Client: The target is a metazoan bis(5'-adenosyl)-triphosphatase: MLAVRRERGNISSAMATLRFGHHVVSATVVFLRSELSFGIVNRKPVLPGHVLVCPLRPAERLCDLRPDEVSDLFVTAQRVAGAIGKHYGATSLTLAVQDGPEAGQTVKHVHVHLLPRHAGDFSRNDDVYVELQNHDRVESEEEAPFRSLPDMEREAAELRTYFM

The starting minibinder is: MSEEDELSEEDKEEIREAIDKYFGLFPGQSINLRFTFRFGELSEEGVEKMRRFLENDPDVVIVGELVAYPEGDEWVVEVNLRRRR

In silico complex, binder last:
């Protein structure tokens, strides 16, 4: 006779989530919410501190955003850039938006990549853009290797401290 | 009216814990969060009990509609909530 003392109610799971394209992500990996945007840690960062800033509304292309959404997105990205620069000890950042399939967009939701940069992080400065193209493809098509959810949650919790 | 028409105390605790956990990530913010609750067994009567529990909760507001559907051997309830504060 086996007894499981922790199984009492009928609910097997309870989560809060946000939408990123067709993906569902846990609210525990979101480190900042503005009025119209959110900041989220990456499942497979290209560099330490590689994060995304996205509008809440899952607009596919930059031209689909309203002016207030564009403003909020980039003000939020500016706030995040300050925080990740401080947290990861970087004085330079790369910001990139891959808008459209020819630019390497595979998730149909506007997202601003922010990457803290250090001397020598790539042998060629522009190799970051090659890695970003691979990153977007991997996120939408490849199941492994991903960071564990606890590791992502830890990074999100650390970053939240920079925003109160 | 009867006790059999209400959620179990264990389910109420689980719902409250989830609300507190996830809204606690964003203290002082007036935001909407989409909650997904998975039930091993849930009748249409149980869905209504859950709706009433959330509607009567002093700390949250349902935003939009509460949706329930079967998925595999479970029932899924999706609801957007906002904290009243």
């Amino acid at each position: 006779m086996l007894a499981v003392r922790r199984e009492r109610g009928n609910i097997s799971s309870a989560m809060a989530t946000l939408r990123f394209g067709h993906h569902v992500v846990s609210a525990t990996v979101v480190f900042l919410r503005s009025e119209l945007s959110f900041g989220i840690v990456n499942r497979k960062p290209v560099l330490p501190g590689h994060v995304l800033v996205c509008p809440l509304r899952p607009a596919e292309r930059l031209c689909d955003l309203r002016p207030d959404e564009v403003s909020d997105l980039f003000v939020t990205a500016q706030r995040v850039a300050g925080a990740i620069g401080k947290h990861y000890g970087a004085t330079s950042l790369t910001l990139a938006v891959q808008d459209g399939p020819e630019a390497g967009q595979t998730v149909k939701h506007v997202h601003v990549h922010l990457l803290p940069r250090h001397a020598g992080d790539f042998s060629r400065n522009d190799d970051v853009y090659v890695e970003l193209q691979n990153h977007d493809r991997v996120e939408s098509e490849e199941e492994a290797p991903f960071r564990s959810l606890p590791d992502m949650e830890r990074e999100a919790a650390e970053l939240r401290t920079y925003f109160m | 009216m009867s006790e059999e028409d209400e959620l179990s105390e264990e389910d109420k605790e689980e719902i409250r814990e989830a609300i507190d956990k996830y809204f606690g990530l964003f203290p002082g913010q007036s935001i909407n969060l989409r909650f997904t609750f998975r039930f091993g067994e849930l009748s249409e009567e149980g869905v209504e009990k859950m709706r009433r529990f959330l509607e009567n909760d002093p700390d949250v507001v349902i935003v939009g509609e509460l949706v329930a559907y079967p998925e595999g051997d479970e029932w899924v309830v999706e609801v957007n909530l906002r904290r009243r504060r």

Consultant: However plausible they seem, the structures and binding effects here are predictions, not measurements.

Client: Consider the binder mutations F26E, F35L and R38L. F26 touches target V30 and R33, F35 touches target A16, and R38 pairs its backbone with target S12 and S13. Do they raise, lower or preserve binding?

Consultant: They lower predicted binding sharply, so the starting design remains the parent. No reliable bound arrangement emerges, perhaps because two aromatic contacts disappear together.

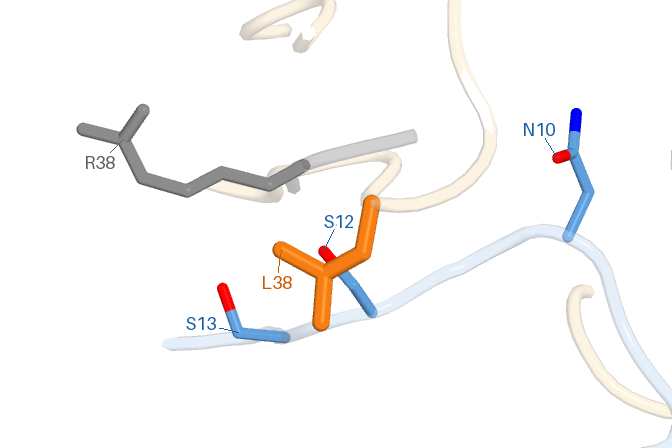
R38L overlaid on the parent's pose near target N10, S12 and S13, with the old side chain gray, the new one orange and target residues blue. Only one of the repeated predictions is pictured each time, with dashes for its possible hydrogen bonds; some don't hold up in repeat predictions, and the text doesn't count them.

Client: Could you say whether Y22F, R34I and R38P are favourable? Y22 lies against target M15, A16 and T28, and R34 makes a backbone hydrogen bond with target T17.

Consultant: No, they are predicted to be unfavourable. The binder shifts: F22 keeps those neighbours and adds target A14, but I34 pairs with target M15 instead, and P38 loses its hydrogen bonds. Proline has no amide hydrogen, which probably upsets the strand pairing.

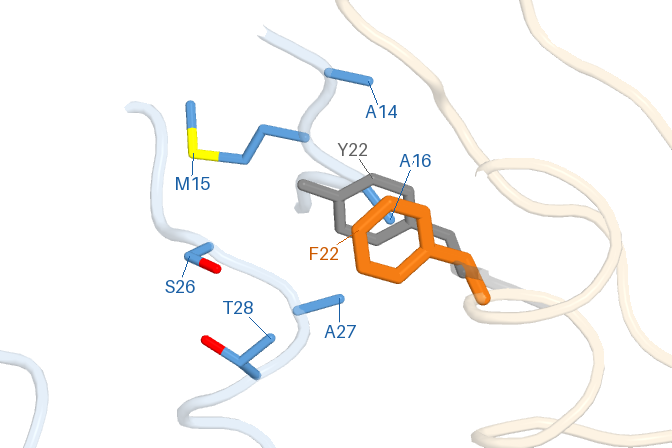
Y22F beside target A14, M15, A16 and T28.

Client: Do F26Y, F35N and F37T improve or worsen binding? F37 rests on target A14, along the strand from F35.

Consultant: They worsen it greatly in the model, leaving no convincing pose. Small polar residues likely cannot replace the strand's two hydrophobic rings, though F26Y may also contribute.

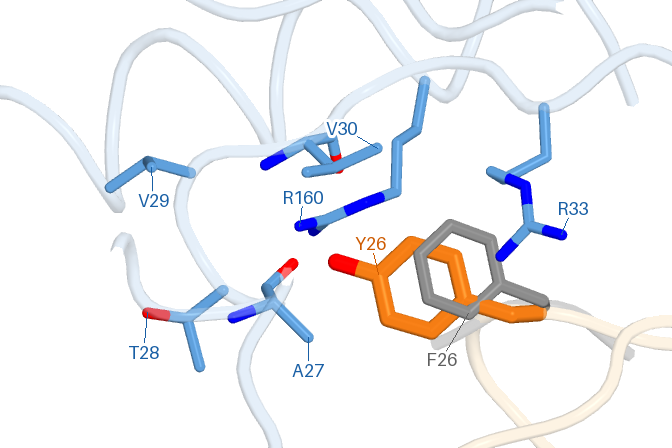
F26Y overlaid on the parent's pose near target V30 and R33.

Client: Is binding diminished in the F26L, I31M, F37M, R38G variant? I31, like F26, touches target R33.

Consultant: Yes, predicted binding is diminished. In a shifted pose, L26 retains only target V30, M31 meets target A16, and M37 and G38 move toward target N10. Lost rings and a flexible glycine may let the strand slip.

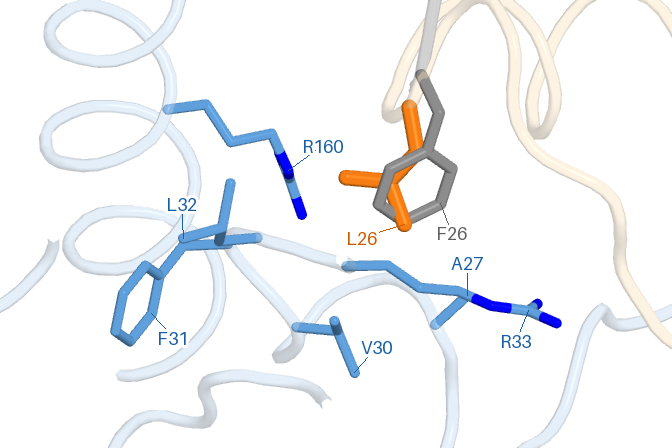
F26L beside target V30, L32 and R33.

Client: Consider Y22L, F26A, R34H and F37M, at positions meeting target A16, V30, T17 and A14, respectively. Is binding raised, lowered or preserved?

Consultant: It is predicted to fall steeply, and the binder finds no dependable placement. Removing three interface rings at once is a plausible cause.

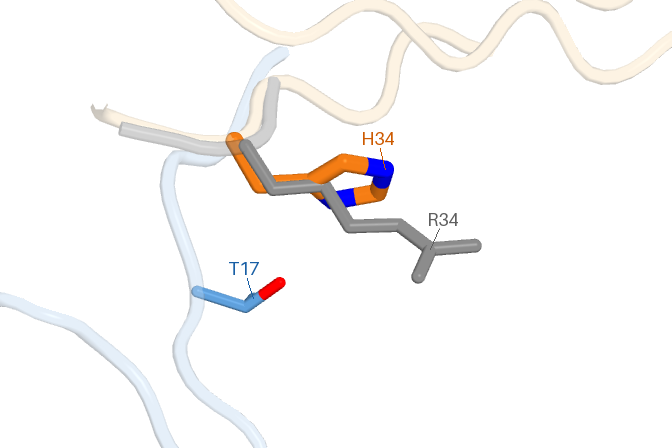
R34H overlaid on the parent's pose near target T17.

Client: Are E10D, R34K and R38Q favourable? E10 forms a salt bridge with target R8, while both binder arginines bond through their backbones.

Consultant: Yes, the prediction is favourable, and this variant becomes the parent. D10 gives up the salt bridge and only grazes target G9, while K34 and Q38 preserve the backbone pairing. Q38 adds contact with target S13, and F26 with target L32. That packing may help, but no mutation can be credited alone.

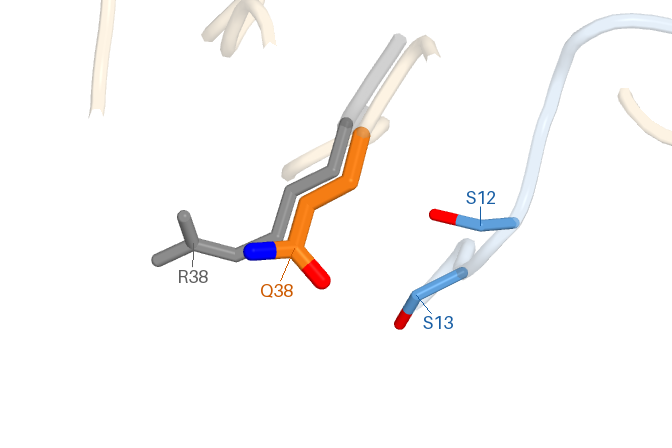
R38Q beside target S12 and S13.

Client: Can you tell me whether E14P, Y22H, E41D and E74K improve or worsen binding? E14 touches target I11, and Y22 covers target M15, A16, A27 and T28. E41 and E74 hydrogen-bond to target N10 and S12, respectively.

Consultant: They worsen predicted binding markedly. H22 loses target A27 and T28, while the other three positions keep their contacts. Binder K34 also sits near the like-charged target R19. The smaller ring, or proline straining the helix, could be responsible.

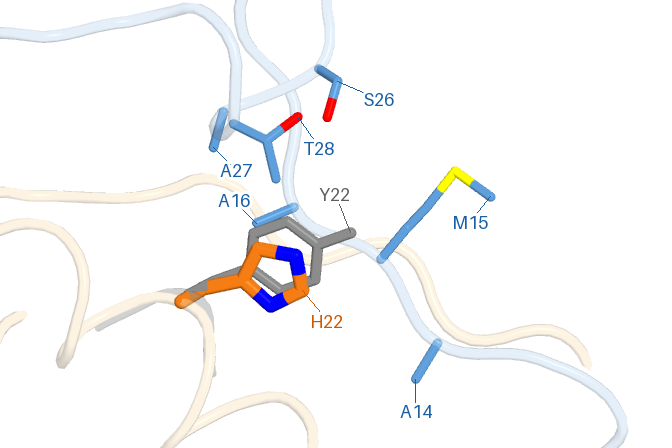
Y22H beside target M15, A16, A27 and T28.

Client: Is binding diminished with I31E, T36R and E41K? I31 touches target R33, and the T36 and E41 backbones bond to target M15 and N10.

Consultant: No, it is predicted to be enhanced, making this the new parent. All three contacts persist, binder A18 meets target A14, and binder Q29 hydrogen-bonds to the backbone of target R33. E31 may suit that arginine's positive charge, although no salt bridge appears.

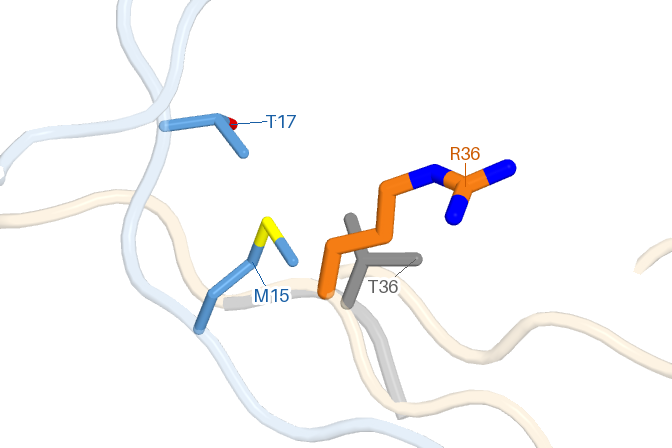
T36R beside target M15 and T17.

Client: Consider L25Q, F26I and E31D. L25 contacts target A27, T28 and R160; F26 contacts target V30, L32 and R33, the last shared with E31. Does binding rise, fall or hold?

Consultant: It falls a long way in the model. Q25 retains only target R160, D31 hardly reaches target R33, and Q29 lets go of it. I26 keeps its neighbours and binder P27 gains contacts, but these apparently cannot compensate for the lost packing.

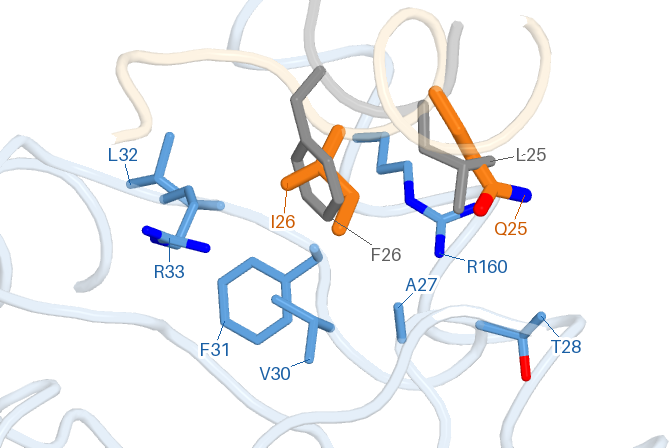
F26I and L25Q among target A27, T28, V30, R33 and R160.

Client: Would D11Q, L25M and F37H be favourable? D11 hydrogen-bonds to the backbone of target N10 and I11, and F37 now covers target I11 and A14.

Consultant: No, they look strongly unfavourable, with no trustworthy pose predicted. Aspartate's short reach may suit those backbone bonds, and histidine may be too polar for F37's surroundings.

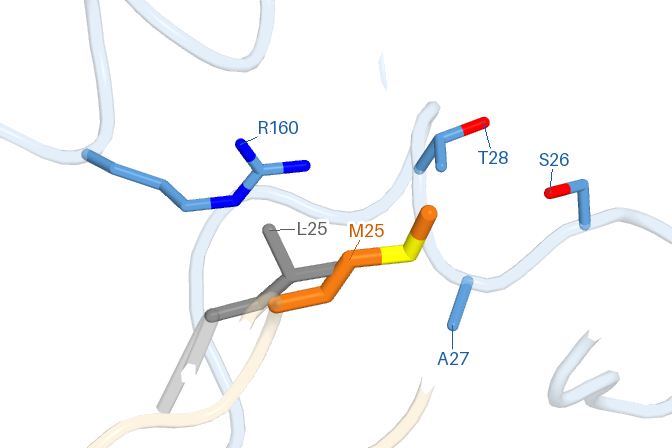
L25M overlaid on the parent's pose near target A27, T28 and R160.

Client: Do Y22I, L33V and K34W improve or worsen binding? Y22 and L33 both touch target A16, L33 also meets target R33, and K34 pairs with target T17.

Consultant: They worsen computed binding severely. Without a settled pose, contacts cannot explain it, but losing tyrosine's broad ring is one possibility.

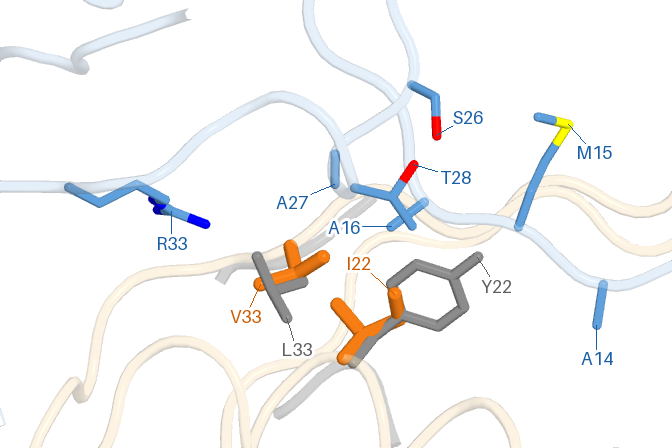
Y22I and L33V near target M15, A16, T28 and R33.

Client: Is binding diminished in the D11E, L25K, K41R variant? D11 and K41 both bond to target N10, and L25 lies against target R160.

Consultant: Yes, it is predicted to be greatly diminished, with no well-defined complex. Glutamate may overreach at position 11, and K25 could repel target R160.

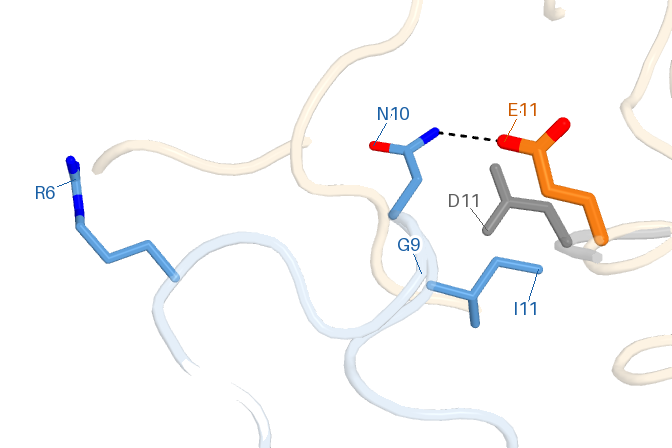
D11E near target G9, N10 and I11.

Client: Consider E6G, E14D and L33I. E6 has no lasting target contact, E14 touches target I11, and L33 touches target A16 and R33. Do they raise, lower or preserve binding?

Consultant: They lower predicted binding. G6 brushes target N10, I33 keeps only target A16, and D14 trades target I11 for a salt bridge with target R6. Binder G40 and K41 lose hydrogen bonds to target N10, possibly outweighing that bridge.

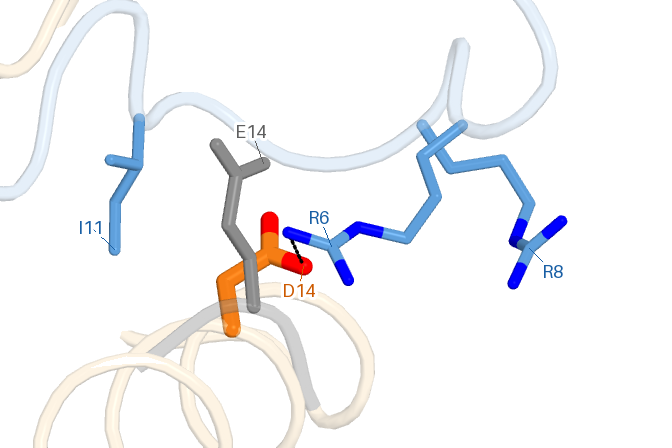
E14D beside target R6, R8 and I11.

Client: Could you say whether L25F, E31L, N32P and G40P are favourable? L25 meets target A27, T28 and R160, and E31 meets target R33. The N32 and G40 backbones bond to target R33 and N10.

Consultant: Yes, they are predicted to be favourable, and the variant becomes the parent. F25 keeps the same neighbours, L31 moves to target E35, and P32 preserves its bond. P40 exchanges hydrogen bonds for packing against target N10 and S12. Binder P27 reaches target M164, while L33 loosens its contacts. A larger hydrophobic face and stiffer loops may together explain the gain.

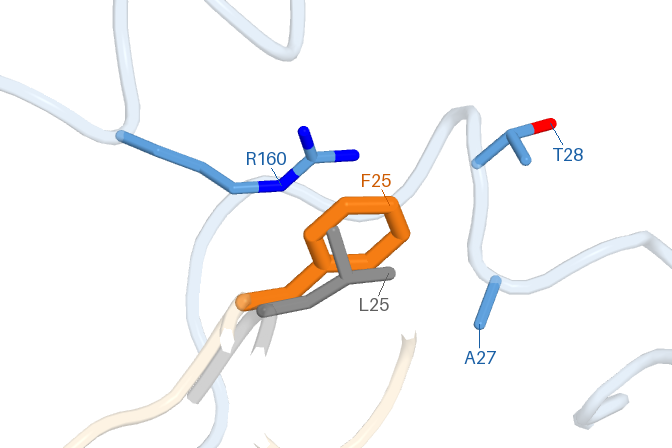
L25F beside target A27, T28 and R160.

Client: Do L33P, V47L and I62R improve or worsen binding? L33 now only skims target A16 and R33, and the other two make no consistent target contact.

Consultant: They worsen modelled binding considerably. P33 scarcely meets target R33, and L47 and R62 stay off the interface. The binder shifts, with Y22 losing target M15 and T28, and F25 losing target A27. Proline may distort the strand, or the other mutations may disturb the fold.

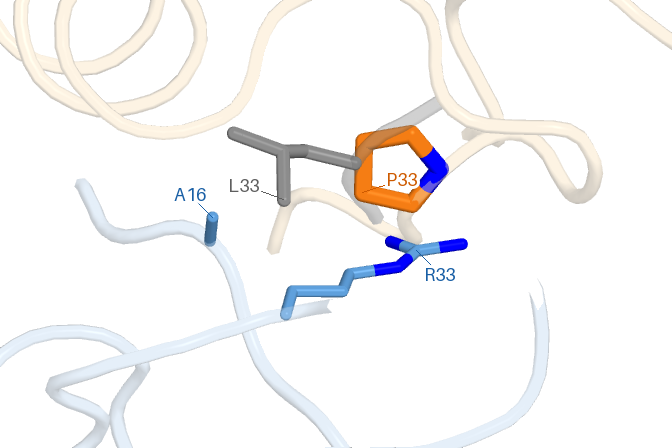
L33P beside target A16 and R33.

Client: Which design comes out best overall?

Consultant: The one carrying E10D, L25F, I31L, N32P, R34K, T36R, R38Q, G40P and E41K. It has a confidently modelled interface and is predicted to bind far better than the start: MSEEDELSEDDKEEIREAIDKYFGFFPGQSLPLKFRFQFPKLSEEGVEKMRRFLENDPDVVIVGELVAYPEGDEWVVEVNLRRRR

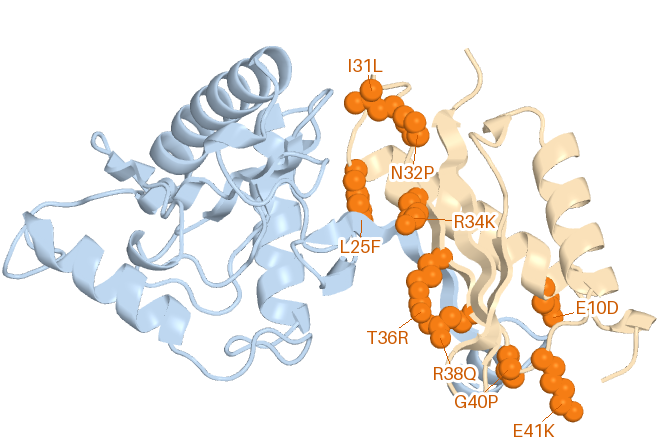
The whole final complex, with the target pale blue, the binder pale orange and side chains differing from the start as orange spheres.

Client: What does this target want from a binder?

Consultant: The predictions favour a binder strand whose positions 34, 36 and 38 pair through their backbones with target T17, M15, S13 and S12. Long polar side chains fit there, alternating with F35, F37 and F39, which cover target A16, A14 and I11. They also favour a short aspartate at binder position 11 and aromatic rings at 22, 25 and 26, against the target surface around A16, T28 and V30.

Proline is accommodated at binder loop positions 32 and 40, but looks risky within the pairing strand or first helix. The predictions also argue against shrinking the aromatic residues, placing polar ones at 25, 35 or 37, or lengthening D11. Because the mutations come in groups, each single-position preference remains an inference.